The surface to be covered is a broad face of β-strands, where greasy leucine, isoleucine and phenylalanine side chains alternate with polar threonines and serines, plus a few loop residues at the edges. It belongs to a DUF1499 domain-containing protein from Bacillota. The binder is a minibinder of 63 residues. Every structure and every binding outcome below is a computer prediction, not a measurement.

Target sequence: MIRDYTVSLSPEQAASAIIETITQEKALFRIGKDPGILLDNYRINSSSGTIISLILTKYYIRVGSFITLAITISNLLGVTTIHVSTGGHKRWSKEGEDFGAGSDFMDMVEKALADYIVQRET
Starting binder sequence: MTAKERVFADLARRLRRVLDRYEERNGPAAILDDDPDSEAGVVRAHFARLMALPRAEDDVSPS

This is the structural model for those sequences.
């Protein structure tokens, strides 16, 4: 599953918002929840801008497994774009067998960015 | 080694490290699937995509 966003944040600001939301880095207290885990955070600078690569994972009890987000943040085209992908859990077999966990994990990214999403014209 | 070659080497190393951390948590079966829609497949495709991104840009560096 893939989602794309355009945001008014810098790549660094978008990365921080996503990480904080998913890992609960700035939450004062969390009860009984498995926070997401940042597996990789890599920044690539170029003459045209910045690319940030994030790999995050989160355990979902209803799946009995970790679900992974792979995120590319880039401003190389003059605006910050965010490309988010997750696995389909094919070994658990059909799409519905993740019980919406992949969609819920994607929704956390959207929640982190909600106030900054630029309305896309198509 | 050029900055671009260092970035590519870093990306390859990071891919391996992410897959190793995933295997540690989920067992070796979690990373053996070559299906592009699997968890490992998505990670592999992501790093391949990153290696292709700045092809028109000659001046890249890790930070």
């Amino acid at each position: 599953m893939i989602r794309d966003y355009t945001v008014s944040l810098s790549p660094e600001q978008a990365a921080s918002a996503i990480i904080e939301t998913i890992t609960q880095e700035k939450a004062l207290f969390r009860i009984g929840k498995d926070p997401g885990i940042l597996l990789d955070n890599y920044r690539i600078n170029s003459s045209s801008g910045t690319i940030i690569s994030l790999i995050l994972t989160k355990y979902y009890i209803r799946v009995g497994s970790f679900i992974t987000l792979a995120i590319t943040i880039s401003n190389l085209l003059g605006v910050t774009t965010i490309h988010v992908s997750t696995g389909g859990h094919k070994r658990w077999s059909k799409e519905g067998e993740d019980f919406g966990a992949g969609s819920d994990f994607m929704d956390m990214v959207e929640k982190a960015l909600a106030d900054y999403i630029v309305q896309r014209e198509t | 080694m050029t900055a671009k070659e260092r970035v590519f080497a870093d990306l390859a190393r990071r891919l391996r490290r992410v897959l190793d951390r995933y295997e540690e948590r989920n067992g070796p079966a979690a990373i053996l699937d070559d299906d592009p829609d699997s968890e490992a497949g998505v990670v592999r495709a992501h790093f391949a995509r990153l290696m292709a991104l700045p092809r028109a840009e000659d001046d890249v560096s890790p930070s």

In the starting model, the binder's first helix runs over target residues D40, Y42 and I44 and reaches F66. Its third helix covers the strands around S53, I55, T68, I71 and T86. Its C-terminal tail lies along R43 to S47. The starting design is the first running best, and each candidate is compared with the running best of its moment.

Problem: V7 lies on the first helix. What follows from the replacement V to R at position 7?

Solution: The candidate is predicted to bind much more weakly. V7 rests against the target's I44, and R7 still does, but it brings a positive charge to a greasy neighbor, which is probably unfavorable. Binder residues L11, N26 and D35 also lose contacts. The running best stays.

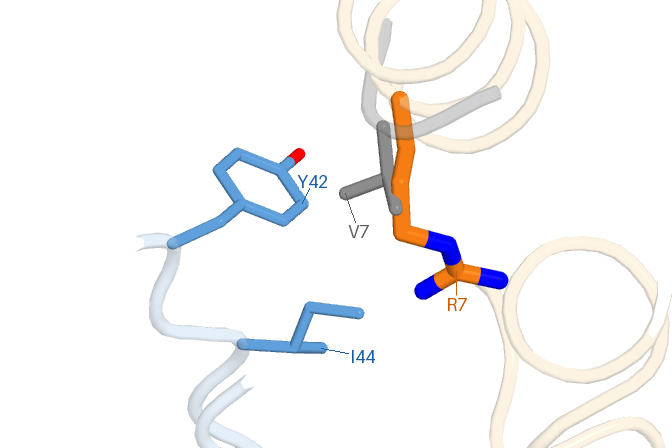
Close-up of V7R, with the old side chain in gray, the new one in orange and target residues Y42 and I44 in blue. Dashes in these pictures mark polar contacts in a single prediction; the text follows the consensus of the predictions, so the two can differ.

Problem: Two replacements come together: E to S at position 39, on the third helix, and D to H at position 59, in the C-terminal loop. How does the pair fare?

Solution: Predicted binding is about the same, so the running best stays. E39 touches the target's I67, T68 and H89 and hydrogen-bonds to the last two; S39 keeps only a hydrogen bond to T68. The backbone pairing of D59 with target S47 disappears. New contacts from V18, R21 and R25 may compensate. L11 loses I44 and D35 loses its salt bridge with K90 here too, so those losses need not be costly.

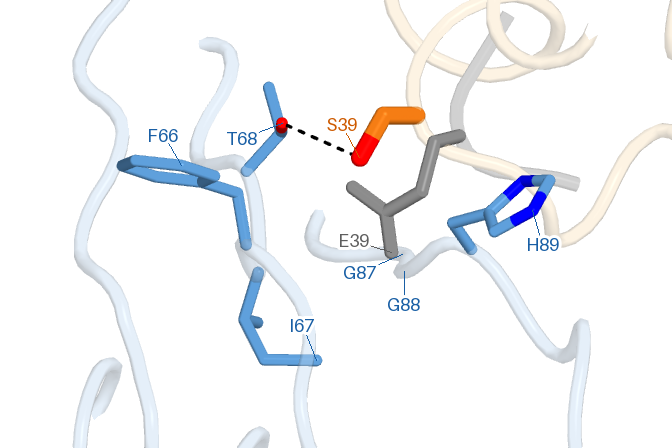
Close-up of E39S, with target residues F66, I67, T68, G87, G88 and H89.

Problem: Now take V to K at position 42, on the third helix, with S to N at position 61, in the tail. Is this candidate an improvement?

Solution: It is not: a large predicted loss, and the running best is kept. V42 nestles against the target's S85, T86 and G87, while K42 keeps only G87. N61 preserves the backbone hydrogen bond with target N45. A long, charged lysine probably suits this spot less well than a compact valine, though the two replacements are not separated.

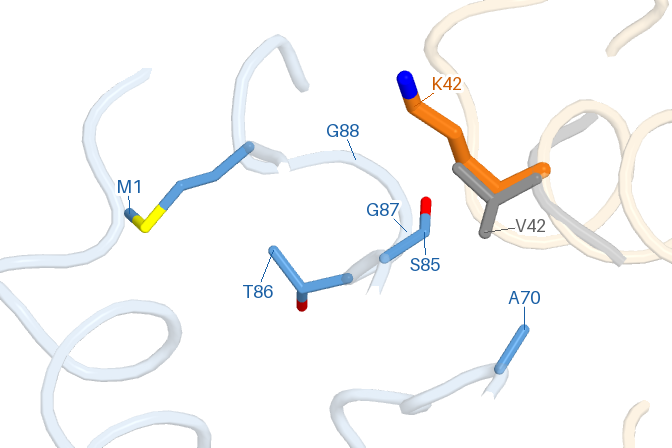
Close-up of V42K, with target residues M1, A70, S85, T86, G87 and G88.

Problem: What if R becomes L at position 14, on the first helix, while S becomes H at position 61?

Solution: This candidate, too, is predicted to bind much more weakly, and it is set aside. R14 forms a salt bridge with the target's D40 and lies against Y42. Leucine has no charge to offer D40, and in the model the binder settles in a different pose, with L14 against I51 and L76. H61 loses the backbone bond to N45. The shares of the two replacements remain unknown.

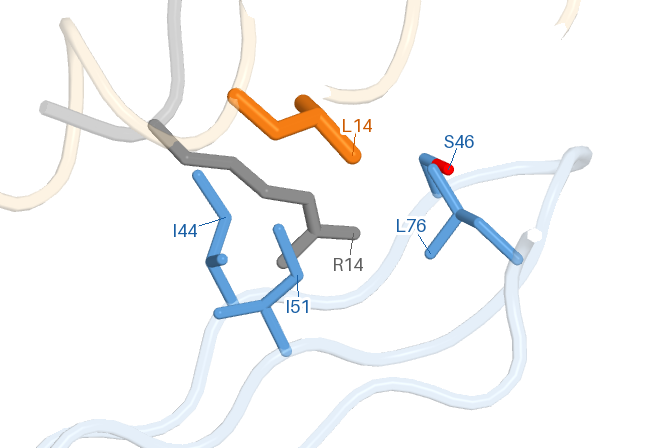
Close-up of R14L, the old binder laid onto the new pose, with target residues I44, S46, I51 and L76.

Problem: On the third helix, V to T at position 42 is paired with L to F at position 50. Does a larger aromatic ring beside a more polar side chain help?

Solution: The prediction is a large loss, so nothing is carried forward. L50 touches only the target's S53; F50 reaches Y42, I44, I51, I52, S53 and T72. Yet T42 keeps only light contact with T86 and G87, and E39, D59 and V60 each lose a contact. Perhaps the bulky ring disturbs its surroundings; at any rate, more contacts at one residue do not ensure tighter predicted binding.

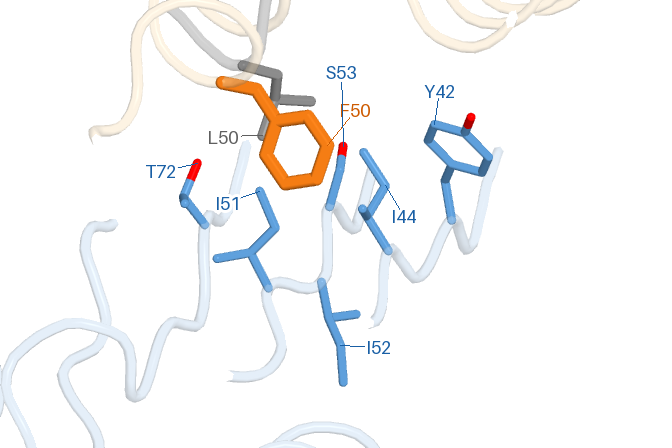
Close-up of L50F, with target residues Y42, I44, I51, I52, S53 and T72.

Problem: H46 sits on the third helix. What does the single replacement H to S at position 46 do?

Solution: It brings a large predicted loss, and the running best is unchanged. H46 hydrogen-bonds to the target's S53 and T72 and fills space against I55, A70, I71 and T72. With S46 the model no longer places the binder reliably. Serine is polar but small, so it probably cannot replace both the bonding and the bulk of histidine.

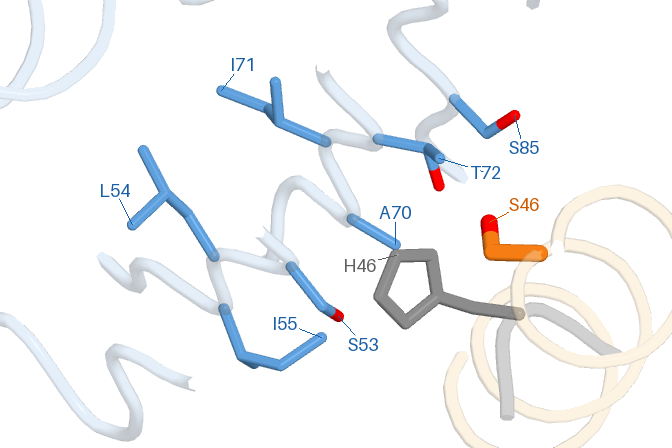
Close-up of H46S, with target residues S53, L54, I55, A70, I71, T72 and S85.

Problem: Two replacements fall on the first helix, K to R at position 4 and A to D at position 9. What is their joint effect?

Solution: The candidate is predicted to bind more tightly and becomes the running best, carrying both R4 and D9. Neither position has a lasting target contact before or after. Elsewhere, Y22 gains L39 and T68 and D58 gains a hydrogen bond to S46, while V18 loses D40 and I55 and R21 loses a bond to L39. These mixed shifts do not clearly explain the gain, nor can it be assigned to either replacement.

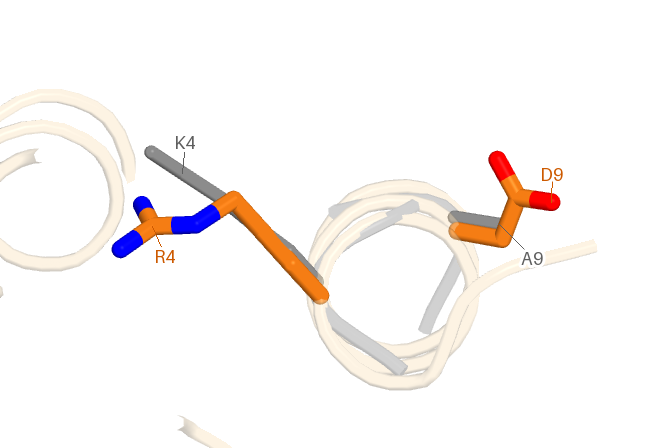
Close-up of K4R and A9D, with no target residue near enough to be drawn.

Problem: In the tail, P becomes L at position 62. Can one greasy side chain stand in for another?

Solution: Not according to the prediction, which is a large loss; the running best stays. P62 rests against the target's Y42, and L62 has no lasting contact. The neighboring S63 also loses its backbone hydrogen bond with R43. Proline's rigidity may help hold the tail in place, something leucine's greasiness does not supply.

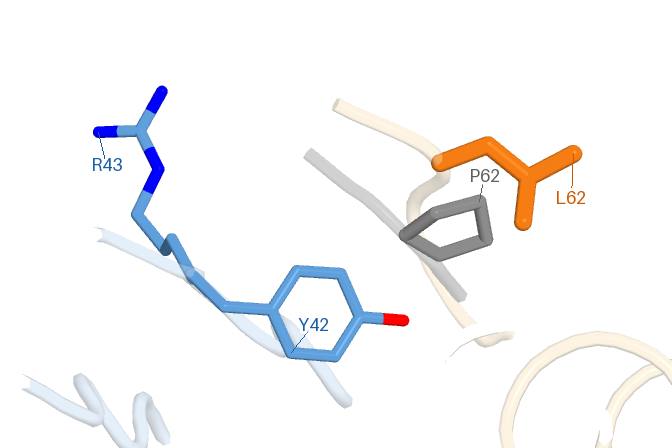
Close-up of P62L, with target residues Y42 and R43.

Problem: Two positions earlier in the tail, V is trimmed to A at position 60. What is the result?

Solution: Predicted binding is much weaker, and the candidate is dropped. V60 touches the target's S46; A60 touches nothing steadily, probably because it is too small. Y22 loses its contacts with L39 and T68, while V18 and R21 gain some around L39, D40 and I55.

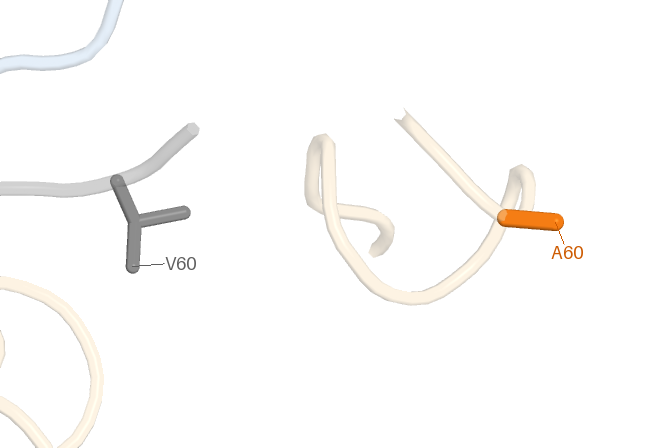
Close-up of V60A, the old binder laid onto the new pose, with no target residue near enough to be drawn.

Problem: S38 lies in the loop just before the third helix. What happens on S to E at position 38?

Solution: A large predicted loss follows, and the running best remains. S38 makes only light contact with the target's G87 and G88, but with E38 the model gives no dependable placement. A larger, charged side chain may be hard to fit beside these glycines.

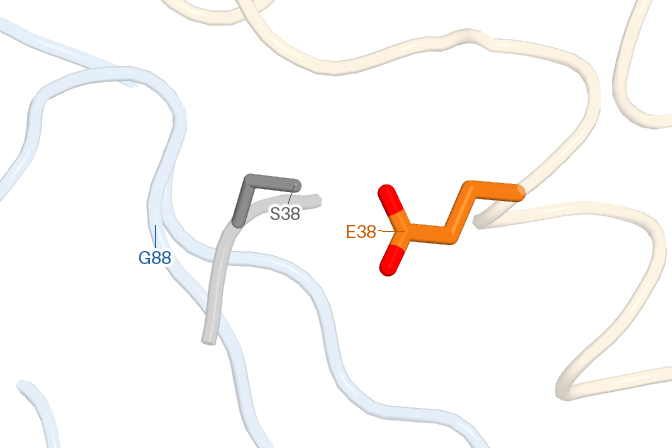
Close-up of S38E, the variant laid onto the earlier design's pose, with target residue G88.

Problem: N to Q at position 26, at the end of the first helix, is joined by S to D at position 61. Where does this leave the design?

Solution: It is predicted to bind more weakly, so neither replacement is kept. N26 has no steady contact, and Q26 only grazes the target's F66. D61 loses the backbone bond to N45, and D58 loses its bond to S46. The lost tail bonds may matter, but the pair leaves the cause open.

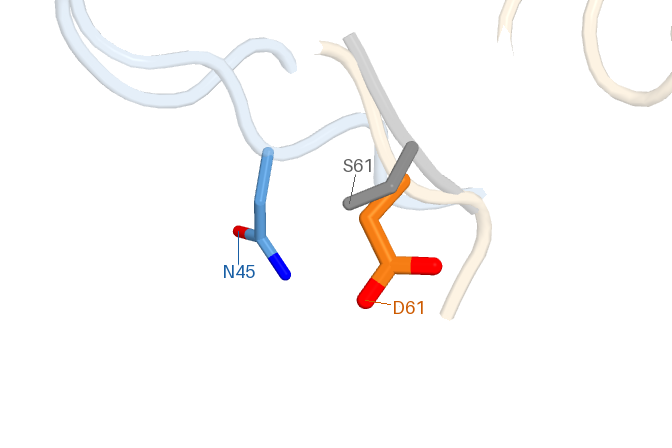
Close-up of S61D, with target residue N45.

Problem: Consider R to A at position 21 together with Y to N at position 22, both on the first helix. Are these side chains needed?

Solution: Apparently not much: predicted binding is about the same, and the running best stays. R21 touches the target's L39 lightly, and A21 not at all. Y22 lies against L39 and T68 and hydrogen-bonds to T68; N22 keeps only faint contact. New contacts from V18 to I55 and from N26 to F66 may make up the difference.

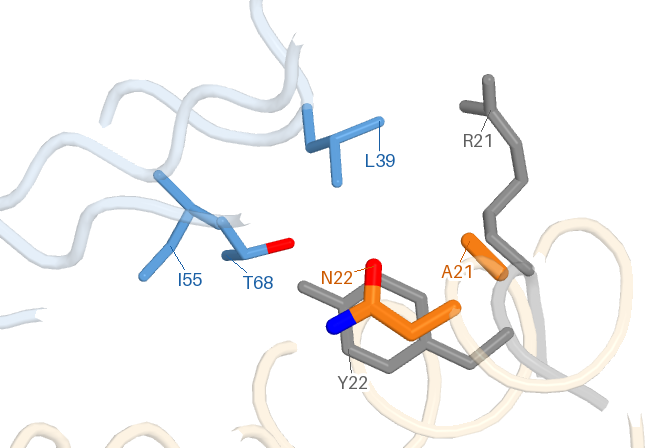
Close-up of Y22N and R21A, with target residues L39, I55 and T68.

Problem: V to D at position 7 comes with S to A at position 63, the last residue of the tail. How does the candidate rank?

Solution: Far below the running best, with much weaker predicted binding, so it is rejected. V7 loses the target's I44, and D7 only brushes Y42. S63 loses its contact and backbone bond with R43, and the whole pose shifts. A negative charge probably suits greasy I44 poorly, though A63 may share the blame.

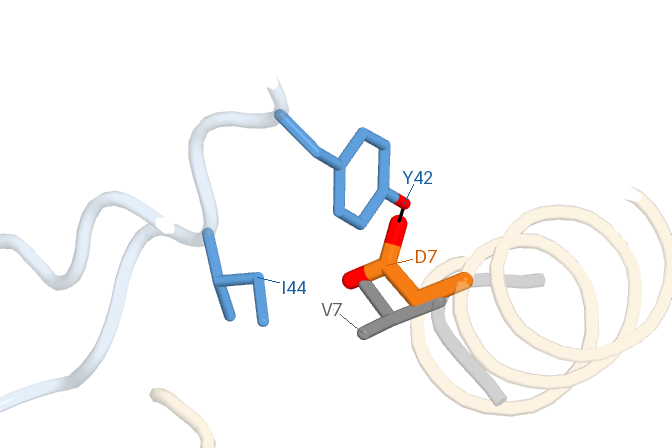
Close-up of V7D, with target residues Y42 and I44.

Problem: D to M at position 10, on the first helix, is combined with S to F at position 61. Does added greasy bulk help?

Solution: The pair gives a large predicted loss, and the running best holds. D10 hydrogen-bonds to the target's Y42 and lies against it, while S61 pairs its backbone with N45. The model finds no trustworthy placement for the new pair. Methionine cannot replace aspartate's charged, hydrogen-bonding group, but F61 may be equally responsible.

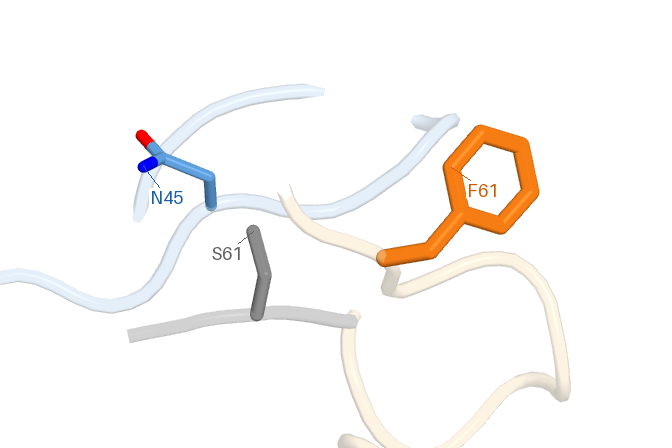
Close-up of S61F, the variant laid onto the earlier design's pose, with target residue N45.

Problem: Return to position 38, this time with S to G. Does removing the side chain matter?

Solution: It does in the prediction, which again shows much weaker binding; the running best stays. G38 keeps the same light contact with the target's G87 and G88. Y22 loses T68, but a similar loss costs little when R21 and Y22 are replaced. The contacts do not explain the result; glycine's extra flexibility in the loop is one possibility.

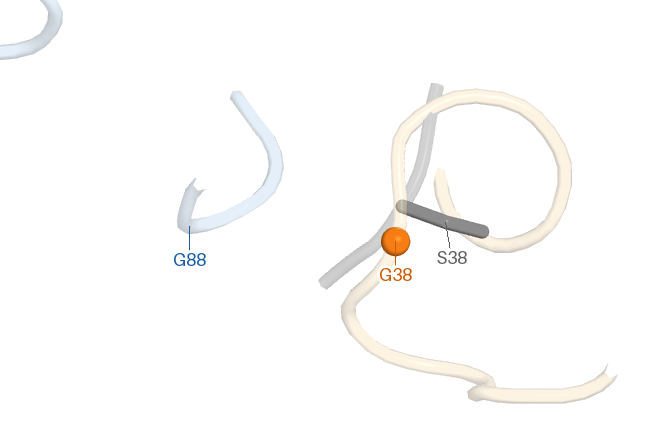
Close-up of S38G, with target residue G88.

Problem: At position 26, N now becomes D, alone. What changes?

Solution: The candidate is predicted to bind more tightly, and D26 joins R4 and D9 in the new running best. Neither N26 nor D26 holds a steady target contact. P54 loses I51, and D58 loses its bonds to S46 and S48, so the contacts leave this gain unexplained.

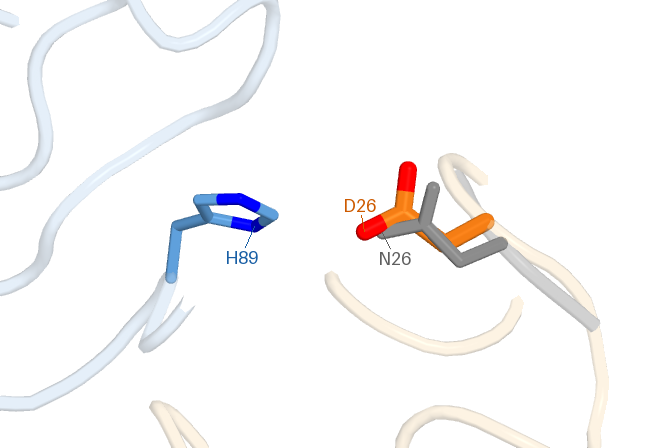
Close-up of N26D, with target residue H89.

Problem: Two loop replacements, D to G at position 37 and D to E at position 59, are made together. Do they move the design?

Solution: Hardly: predicted binding is about the same, and the running best is retained. G37 keeps the backbone hydrogen bond with the target's G88, which does not rely on a side chain. E59 gains backbone bonding to S47, where D59 has only light contact. D35 and D58 gain bonds to H89 and S48, without a visible benefit.

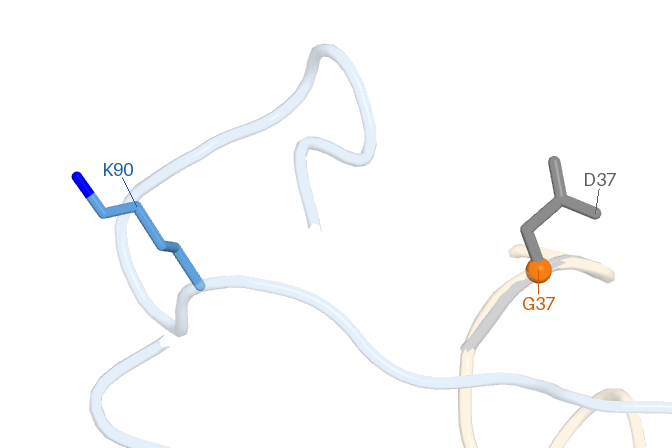
Close-up of D37G, with target residue K90.

The best design overall is therefore the start with K4R, A9D and N26D, and it is predicted to bind far more tightly than the start, through a confidently modelled interface.

Final binder sequence: MTARERVFDDLARRLRRVLDRYEERDGPAAILDDDPDSEAGVVRAHFARLMALPRAEDDVSPS

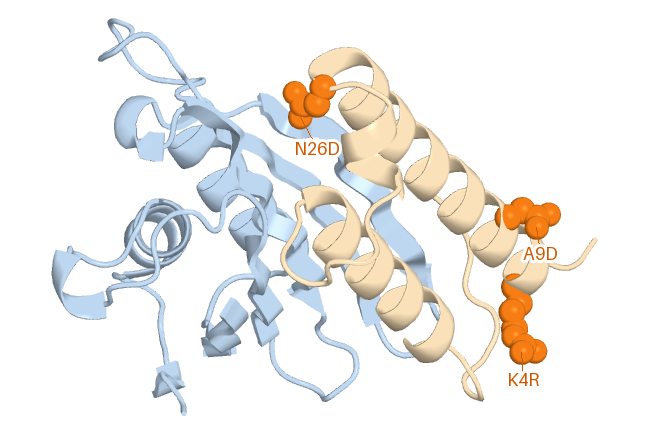
The whole final complex, with the target in pale blue, the binder in pale orange and the side chains that differ from the start as orange spheres.

What does this target want from a binder? On the first helix, the predictions favor a small greasy residue at position 7, against I44; both charged replacements there do badly, although one comes with a second change. An acid at position 10 facing Y42 and a positive charge at position 14 facing D40 look worth keeping, but each was tested only alongside a change at position 61.

On the third helix, H46 is the clearest anchor: it needs both polarity and bulk to serve S53, I55 and T72. Compact, greasy V42 suits the patch at S85 to G87, with the caution that both of its replacements came in pairs. In the tail, V60 and P62 are each supported by a single replacement, and smaller or more flexible substitutes are best avoided. S38 tolerates neither a large charged side chain nor none at all.

Other positions appear more forgiving. The paired changes at 21 and 22, at 39 and 59, and at 37 and 59 leave predicted binding about level. Finally, the predicted gains come from positions without steady target contact: 4 and 9 together, and 26 alone. The predictions thus favor keeping the anchors and exploring acidic or basic residues around them, while avoiding charge against I44 and treating a longer contact list as no promise of tighter binding.